# Reading a nanobody interface on a Gti1/Pac2 domain protein

## The target and its site

The target is a Gti1/Pac2 family-domain-containing protein from Agaricomycetes, a class of fungi, and the sequence used may be one domain of it. The binder is a nanobody, a single antibody domain that makes most of its contacts through three loops, CDR1, CDR2 and CDR3. Every structure here is a prediction, and every change in binding is a computer model's judgment of a predicted interface; nothing was measured.

Target sequence: MPLSGTTADVQPFYGYVDTTEDALRLIEAARRGVLPRVTRRFNELERRSMIRSGAVFVFSVEESGIKRWTEGLTWSQSRISGNFLIYREVADRNILRSSHQVSDSSDGSQSGHPVESHITLKPNGLIKKASTITVKINGSDHHLISYFTQEDVHSGRLHRPTSRSDLMALKIPAELLQSANFRYPLKLDGQRIGISQL

Starting nanobody: DVQLVESGGGLVQPGGSLRLSCAASESNISLYPNAWYRQGPGEQRELVAVIFPDGKILYADSVKGRFTISRDNAKNMVYLLMSNLRPEDTAVYYCNRLMGRPWGQGTQVTVSS

Co-folded model of the target and the binder:
């Protein structure tokens, strides 16, 4: 009797997504079944377990039913960096101080960043890096969300996809590159300033 | 290819103990969250415990205080020490790196009087 479920290993990637190529490689790996895709919303224990520094998720609305990715954490206003939106975890208690400071900054002479100027970032908090590119796979747009902390990246604990030989063996197909909606040219992506500028 | 192999299951009386083992084929276990899941008869697979690279541990409420996850990075082993076992703990137990596939064969734990 053949054993049901005998398939190639599908092991999640845990690490640091630095470049657009890193993201495309992970999306292609998920397309091929080398990496898992999210197929449903996480329950509470799963969220507490899976939303951590080094976590990376690939999903589509069609497969997962997730129209809006959320974790129940409080984030800064997004910042665009190349082909990514960057969010930083906010300390909850400082929201009350933000409302007080907003009244002080209502004069407008300091050119408003009303959200960011009145929040306090969590020390060594999570950074969420959401790909602005979507890749159409079998008629469905696929997205990538990744998480890290500055300390984990600077310490070298989180490695890039380049550290996995099975991922590096994948050739990114030309049609995948042609289907992506880049905000920033792929050839210039490696010239972005590093994590220390976040 | 990474392979995770479960062992240590068996038949045990209520209140008994077992230690499950998860052997990894690669020497990188400390770089990943390592988790135990279980699937009872006719049930969906559920997360039971996880140990993270930084050593933080989370348990499902149903096993908190009775189960202990641990790892030995030098041996590439993850363990689940199960104490005070109950009939509802009867399941096939699997180790995995959160969202990993395929699932291994698992190890059967049966708690019956």
């Amino acid at each position: 009797m053949p054993l049901s479920g005998t398939t190639a290993d599908v092991q999640p990637f845990y690490g640091y997504v630095d470049t657009t190529e890193d993201a495309l490689r992970l999306i292609e790996a998920a397309r091929r079944g080398v990496l898992p895709r999210v197929t449903r919303r996480f329950n509470e224990l799963e969220r507490r377990s899976m939303i951590r520094s080094g976590a990376v998720f690939v999903f589509s609305v069609e497969e997962s039913g997730i129209k809006r990715w959320t974790e129940g954490l409080t984030w800064s206003q997004s910042r665009i960096s190349g082909n990514f939106l960057i969010y930083r975890e906010v300390a909850d208690r400082n929201i009350l101080r933000s409302s007080h400071q907003v009244s002080d900054s209502s004069d407008g002479s300091q050119s408003g960043h009303p959200v960011e100027s009145h929040i306090t970032l969590k020390p060594n908090g999570l950074i969420k890096k959401a790909s602005t590119i979507t890749v159409k796979i079998n008629g469905s747009d696929h997205h990538l969300i990744s998480y890290f902390t500055q300390e984990d990246v600077h310490s070298g604990r989180l490695h890039r996809p380049t550290s996995r030989s099975d991922l590096m063996a994948l050739k990114i197909p030309a049609e995948l590159l042609q289907s992506a909606n880049f905000r920033y040219p792929l050839k210039l992506d490696g010239q972005r300033i590093g994590i220390s500028q976040l | 290819d990474v392979q995770l192999v479960e062992s240590g299951g068996g038949l045990v009386q209520p209140g008994g103990s077992l230690r499950l083992s998860c052997a990894a084929s690669e020497s990188n276990i400390s770089l990943y969250p390592n988790a135990w899941y279980r699937q009872g008869p006719g049930e969906q697979r559920e997360l039971v415990a996880v140990i993270f690279p930084d050593g933080k541990i989370l348990y499902a409420d149903s096993v908190k205080g009775r189960f202990t996850i641990s790892r030995d990075n030098a041996k590439n082993m993850v363990y689940l020490l199960m104490s005070n076992l109950r009939p509802e703990d009867t399941a096939v137990y699997y180790c995995n790196r959160l969202m990993g596939r395929p699932w291994g064969q698992g190890t059967q734990v049966t708690v019956s009087s």

Residues are numbered sequentially along each chain. The site combines a target helix (L45, E46, R48, S49, M50), the nearby R52, and loops including D9, V10, Q11, P12 and P36. It therefore offers charge, polar groups and greasy surface close together. The starting nanobody could not be placed on it with confidence, so the contacts of its residues were unknown. It served as the first parent, the design on which each new candidate was built.

## First looks at the three loops

The first candidate carried F52D in CDR2 and P102Y in CDR3. One mutation exchanged an aromatic ring for a negative charge, and the other exchanged a compact proline for a larger ring. Predicted binding was reduced, and the parent was kept. The candidate had no reliable pose either, so contacts could not explain the drop.

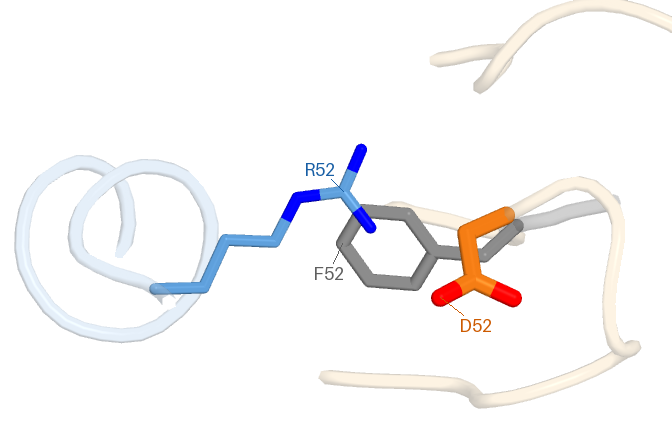
Close-up of F52D, with the old side chain in gray, the new one in orange and target residue R52 in blue; the old binder is laid onto the new pose. These views use one predicted model apiece and draw its polar contacts as dashes; only those that persist from model to model count as bonds in the text.

Next came two CDR1 mutations, L31S and P33F. The first replaced a greasy side chain with a small polar one, and the second put a flat aromatic ring in place of proline. The pair was predicted to diminish binding and was not carried forward. With no trustworthy placement before or after, the two effects could not be separated.

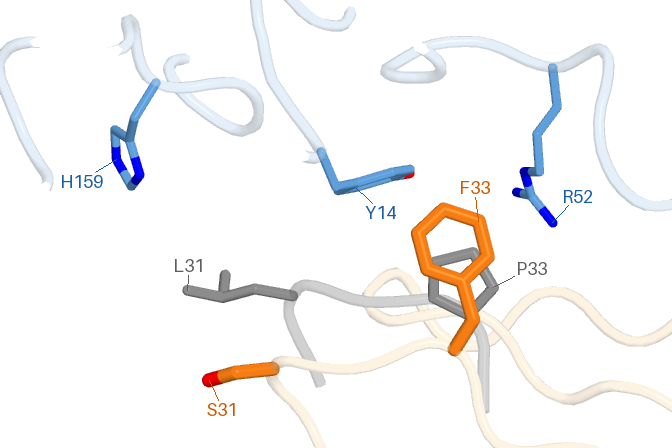
Close-up of P33F and L31S, with target residues Y14, R52 and H159.

V50L, in CDR2, was tested alone. It lengthened a greasy side chain without changing its character. The candidate scored below the parent, which stayed in place. Extra bulk may have been unwelcome, but the uncertain pose left that as a guess.

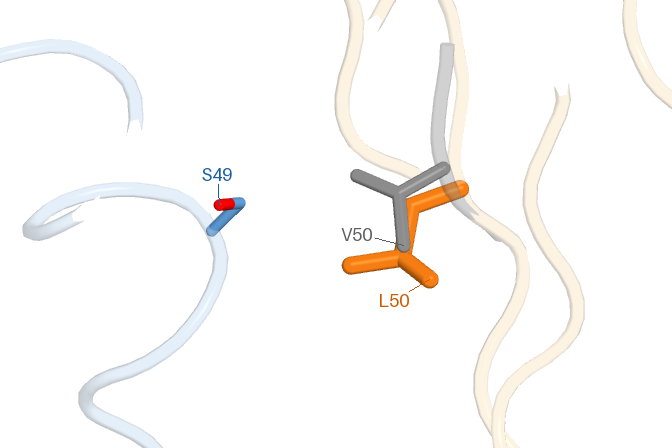
Close-up of V50L, with target residue S49.

Another candidate joined K56R in CDR2 to M99L in CDR3. Both were conservative: one positive charge for another, and one greasy side chain for another. Predicted affinity fell, and neither mutation was kept. The interface was still unresolved, so the model gave no contact-level reason.

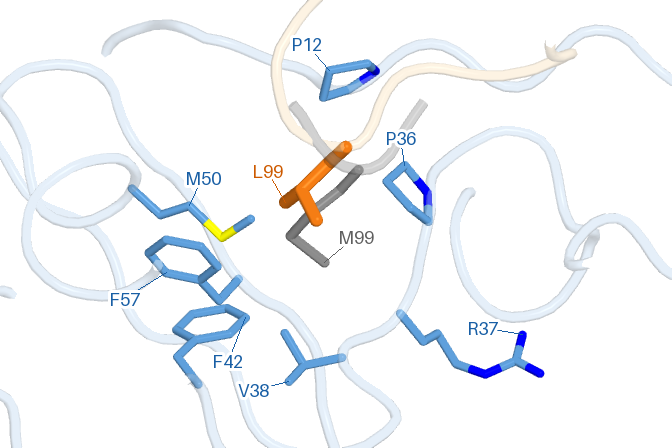
Close-up of M99L, with target residues P12, P36, R37, V38, F42, M50 and F57.

## The middle of CDR3

G100S changed a single CDR3 residue, giving a position with no side chain a small hydroxyl group. This was predicted to boost binding by a large margin, and the candidate became the new parent. The complex could now be placed with confidence, and S100 formed a hydrogen bond to the target's Q11. Glycine has no side chain with which to make such a bond, which probably accounts for part of the gain.

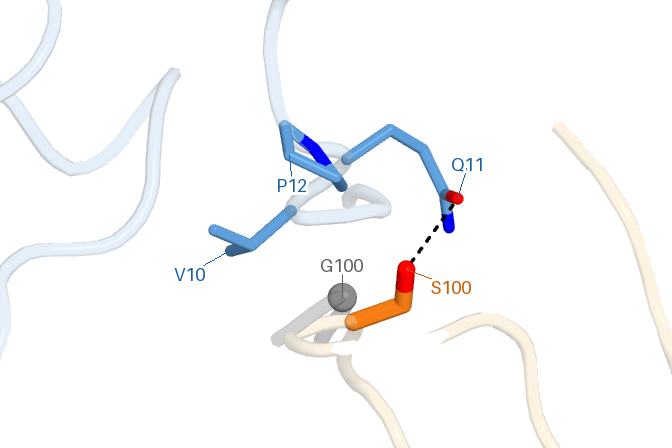
Close-up of G100S, with target residues V10, Q11 and P12.

With a pose in hand, old contacts could be read directly. F52Y and R97P were tried together. In the parent, F52 lay against S49 and R52 of the target, while R97 in CDR3 made only slight contact with Q11. The pair was predicted to be strongly deleterious, and the parent was retained. Y52 kept its neighbors and added a hydrogen bond to the backbone of S49, but P97 had no lasting contact and the whole pose shifted. Gone were the V2 backbone hydrogen bond to D9, the contact of L47 with E46, and the S100 bond to Q11. These losses likely outweighed the one new bond, though which mutation caused them is unknown.

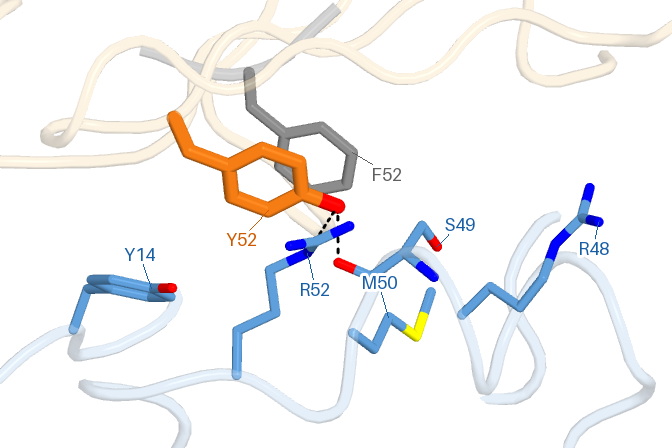
Close-up of F52Y, with target residues Y14, R48, S49, M50 and R52.

## CDR1 and the charge at R52

The next candidate paired P33Q in CDR1 with D54E in CDR2. P33 had rested against the target's Y14, and D54 had formed a salt bridge with R52. Predicted binding was improved, and both mutations entered the parent. Q33 still touched Y14, and E54 preserved the salt bridge. P102 gained contact with A8, while the binder's K56 no longer sat close to the like-charged R52. Relief of that repulsion may have helped, but the two mutations were not tested apart.

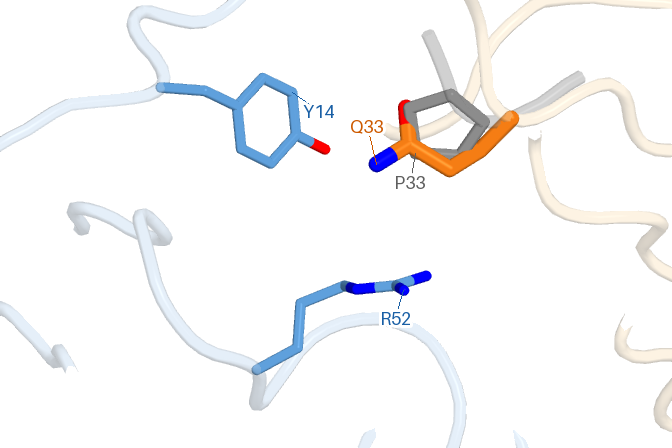
Close-up of P33Q, with target residues Y14 and R52.

Position 33 was then revisited with Q33L, alongside R101P in CDR3. Q33 touched Y14, whereas R101 shared a backbone-to-backbone hydrogen bond with V10 and lay against that residue. Predicted affinity fell sharply, the confident placement was lost, and the parent stood. Proline has less backbone hydrogen-bonding capacity than other residues, so R101P plausibly disturbed the pairing with V10; the share owed to Q33L is unclear.

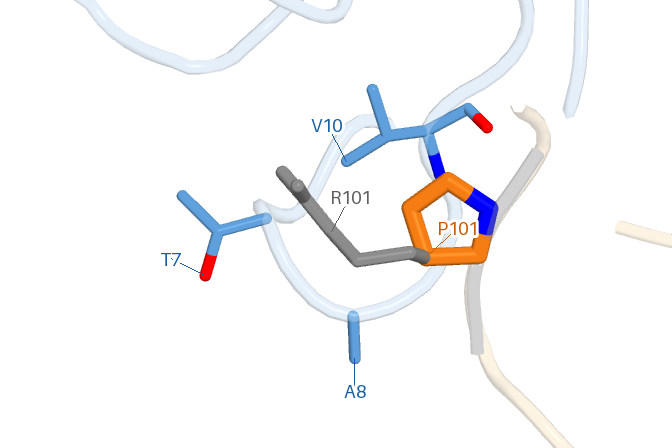
Close-up of R101P, with the variant laid onto the earlier design's pose and target residues T7, A8 and V10.

## CDR2 and CDR3 over the helix

F52Y returned, this time with L98F in CDR3. F52 still lay against S49 and R52, and L98 covered S49 and M50. The candidate scored far below the parent and was set aside. No dependable pose remained to show why. The larger ring at 98 may have fitted poorly, but the pair cannot be divided.

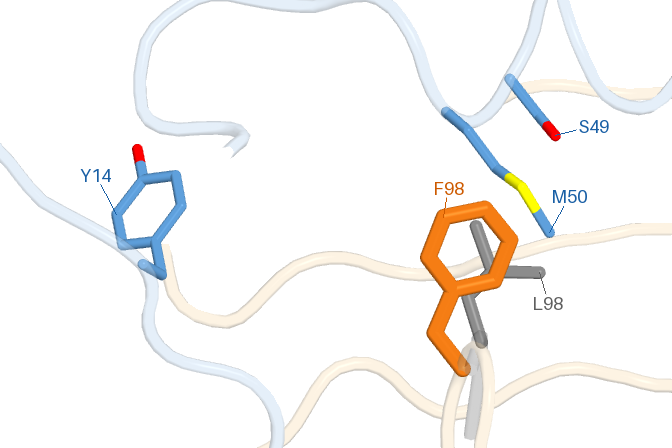
Close-up of L98F, with target residues Y14, S49 and M50.

E54Q and S100W together altered two polar contacts: the salt bridge from E54 to R52 and the hydrogen bond from S100 to Q11. Binding was predicted to be much weaker, with the pose again uncertain, so neither change was adopted. Glutamine is neutral and cannot form a salt bridge, and tryptophan is far bulkier than serine; either could have contributed.

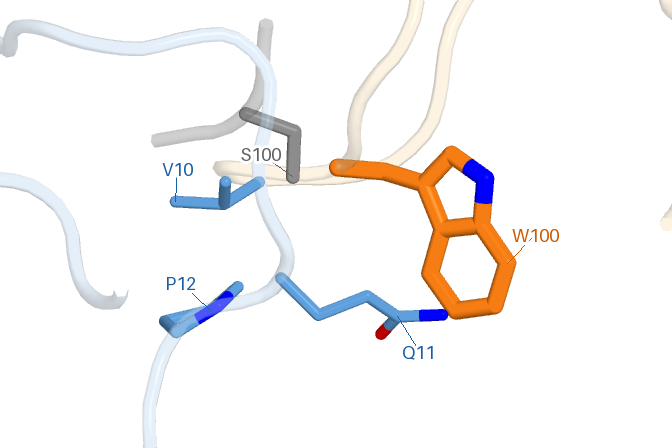
Close-up of S100W, with target residues V10, Q11 and P12.

L58E in CDR2 was combined with R101S in CDR3. L58 had covered R48 and S49, and R101 had held V10. This was predicted to be severely deleterious, and the parent did not change. E58 did form a salt bridge with R48, and K64 no longer sat near that like-charged residue. S101, however, made only a glancing contact with P12. The pose moved, giving L47 contact with M50, L98 with R52, and S100 with Y14, but Q33 lost Y14 and E54 lost its salt bridge with R52. One new charge pair probably could not repay the loss of the anchors at R52 and V10.

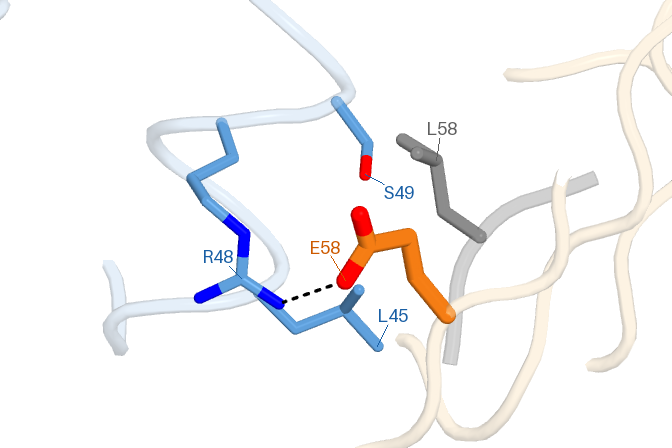
Close-up of L58E, with target residues L45, R48 and S49.

Two CDR2 positions were then changed together, F52N and L58F. F52 lay against S49 and R52, and L58 against R48 and S49. The candidate scored above its parent, and both mutations were carried forward. N52 only grazed its old neighbors, while F58 kept both of its contacts. Q33 now used its side chain to hydrogen-bond to the backbone of S49 and also touched R52, and V50 reached S49. In exchange, Q33 left Y14 and P102 left A8. The smaller asparagine may have made room for Q33, although L58F could have contributed as much.

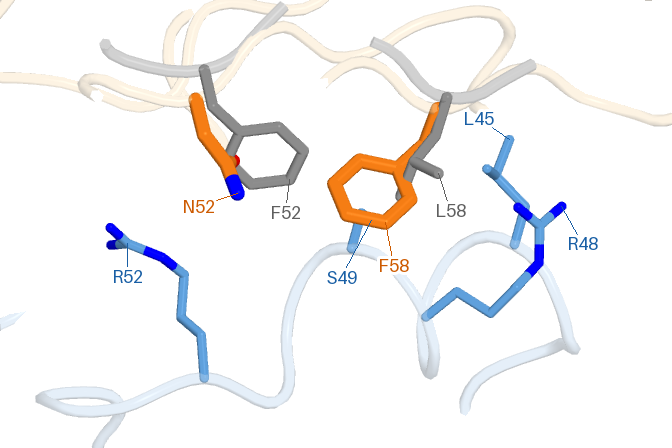
Close-up of L58F and F52N, with target residues L45, R48, S49 and R52.

## The edge of CDR2 and the V10 to Q11 loop

Y59V and S100W were introduced together. Y59, in CDR2, gave a backbone hydrogen bond to R48, and S100 held Q11. Predicted binding was greatly reduced, leaving the parent in place. V59 kept its backbone bond. W100 settled against P12 and P36 instead of bonding to Q11, and neighboring R101 lost every contact with V10. The bulky ring likely forced this part of the loop away from V10.

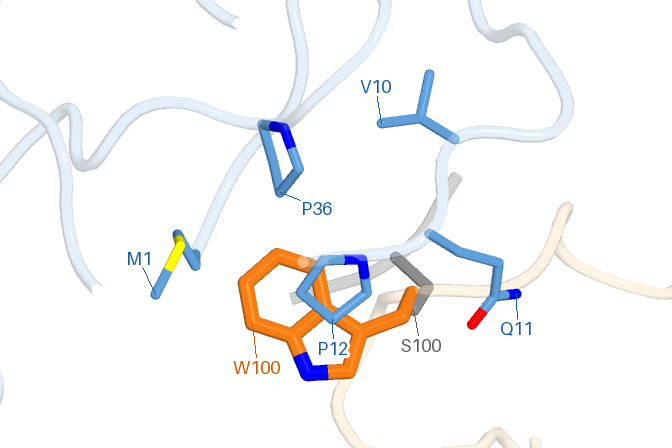
Close-up of S100W, with target residues M1, V10, Q11, P12 and P36.

I57R and Y59W probed the same stretch of CDR2. I57 had no stable contact with the target, and Y59 contributed its backbone bond to R48. Predicted binding was essentially unchanged, and the parent was kept. R57 still found no stable partner, and W59 made the same bond. That fits a position where the backbone, not the side chain, does the recorded work.

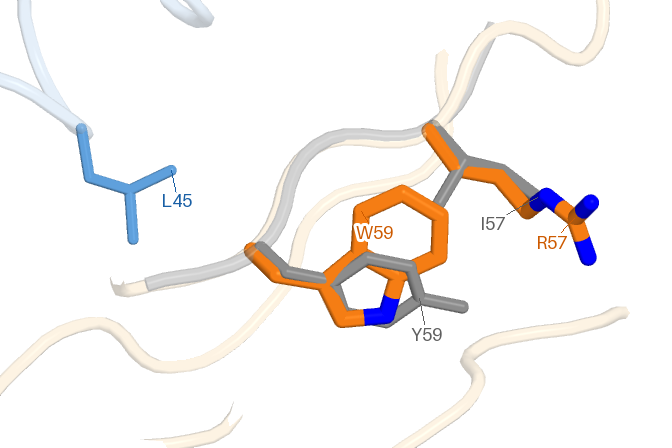
Close-up of Y59W and I57R, with target residue L45.

F58Y and L98F formed the next pair. F58 covered R48 and S49, while L98 now rested on M50. The pair was predicted to be deleterious and was left out. Y58 kept its contacts, F98 touched E46 as well as M50, P53 gained R52, and M99 gained V38. With contacts added and none lost, the interface does not explain the lower score.

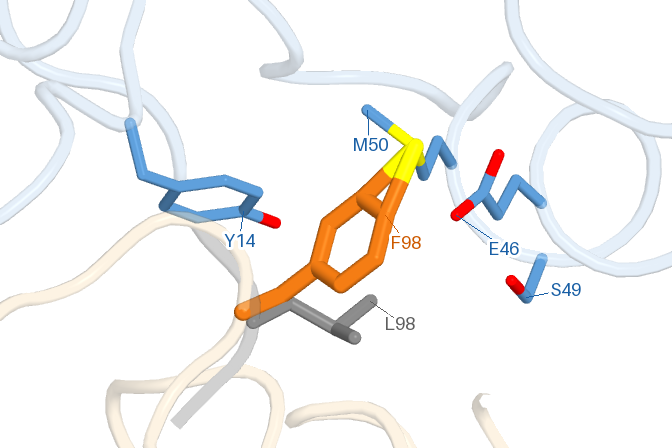
Close-up of L98F, with target residues Y14, E46, S49 and M50.

R97N and R101L changed two CDR3 arginines at once. R97 made slight contact with Q11, and R101 held V10 through its backbone and by close contact. Predicted affinity dropped steeply, no reliable pose was found, and the parent remained. Both mutations removed a positive charge, which may matter here, but their effects were not isolated.

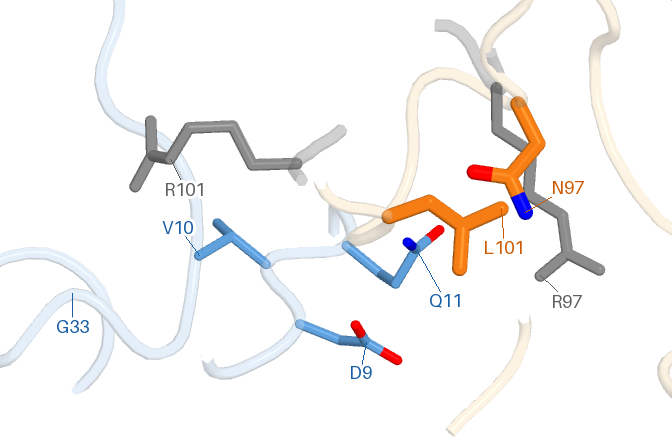
Close-up of R101L and R97N, with the variant laid onto the earlier design's pose and target residues D9, V10, Q11 and G33.

R101Y tested position 101 alone, against the same V10 contacts. It, too, scored far below the parent and was not kept. Y101 retained both the backbone bond and the close contact with V10, but S100 lost its hydrogen bond to Q11. The aromatic side chain may have disturbed its neighbor, so preserving the V10 contacts was evidently not enough.

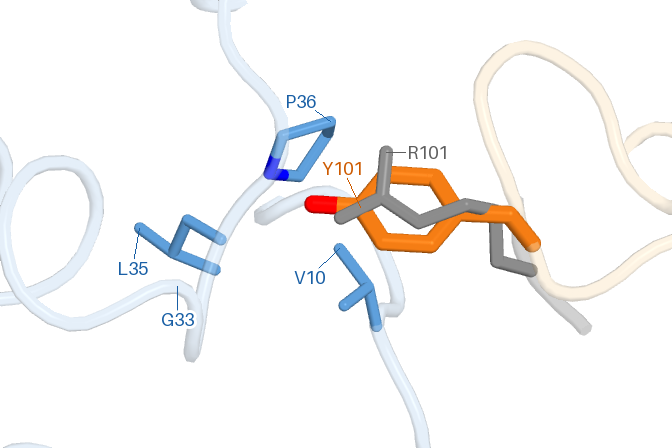
Close-up of R101Y, with target residues V10, G33, L35 and P36.

## The complete interface

The best design overall was therefore the parent that R101Y failed to displace. It carries G100S, P33Q, D54E, F52N and L58F, and its predicted binding is far better than that of the starting nanobody.

Final sequence: DVQLVESGGGLVQPGGSLRLSCAASESNISLYQNAWYRQGPGEQRELVAVINPEGKIFYADSVKGRFTISRDNAKNMVYLLMSNLRPEDTAVYYCNRLMSRPWGQGTQVTVSS

Its pose is confident. Beyond the contacts already described, L47 lies against L45 and E46, M99 fills a greasy area formed by P36, M50 and F57, and P102 touches D9. V2 gives a backbone hydrogen bond to D9. One blemish remains: the binder's D1 sits close to D9, which carries the same negative charge.

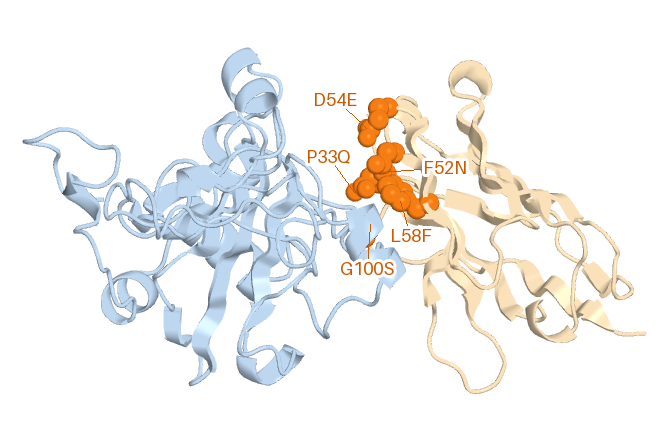
The whole final complex, with the target in pale blue, the binder in pale orange and the side chains that differ from the start shown as orange spheres.

## What this target wants from a binder

The predictions most clearly favor a small hydroxyl side chain at position 100, facing Q11. Serine there brought a large gain on its own, and both candidates with tryptophan fared much worse, though each carried a second mutation. Next to it, the predictions favor keeping arginine at 101. Proline, serine, leucine and tyrosine all accompanied large losses, and tyrosine did so alone.

In CDR2, an acidic residue at 54 suits the positive charge of R52. Aspartate and glutamate both made the salt bridge, while neutral glutamine appeared in a much weaker candidate. A greasy side chain at 58 suits the surface over R48 and S49, with phenylalanine in the best design; glutamate and tyrosine came with lower scores, but never alone. Asparagine at 52 and glutamine at 33 appear to work together beside S49 and R52, an arrangement the predictions support only as a combination. Position 59 seems tolerant because its backbone makes the contact.

Leucine at 98 and methionine at 99 supply greasy contact around M50, and the substitutions tried at either position came with losses. The predictions advise against bulky rings in the middle of CDR3, and against trading the R52 and V10 anchors for a single new contact elsewhere.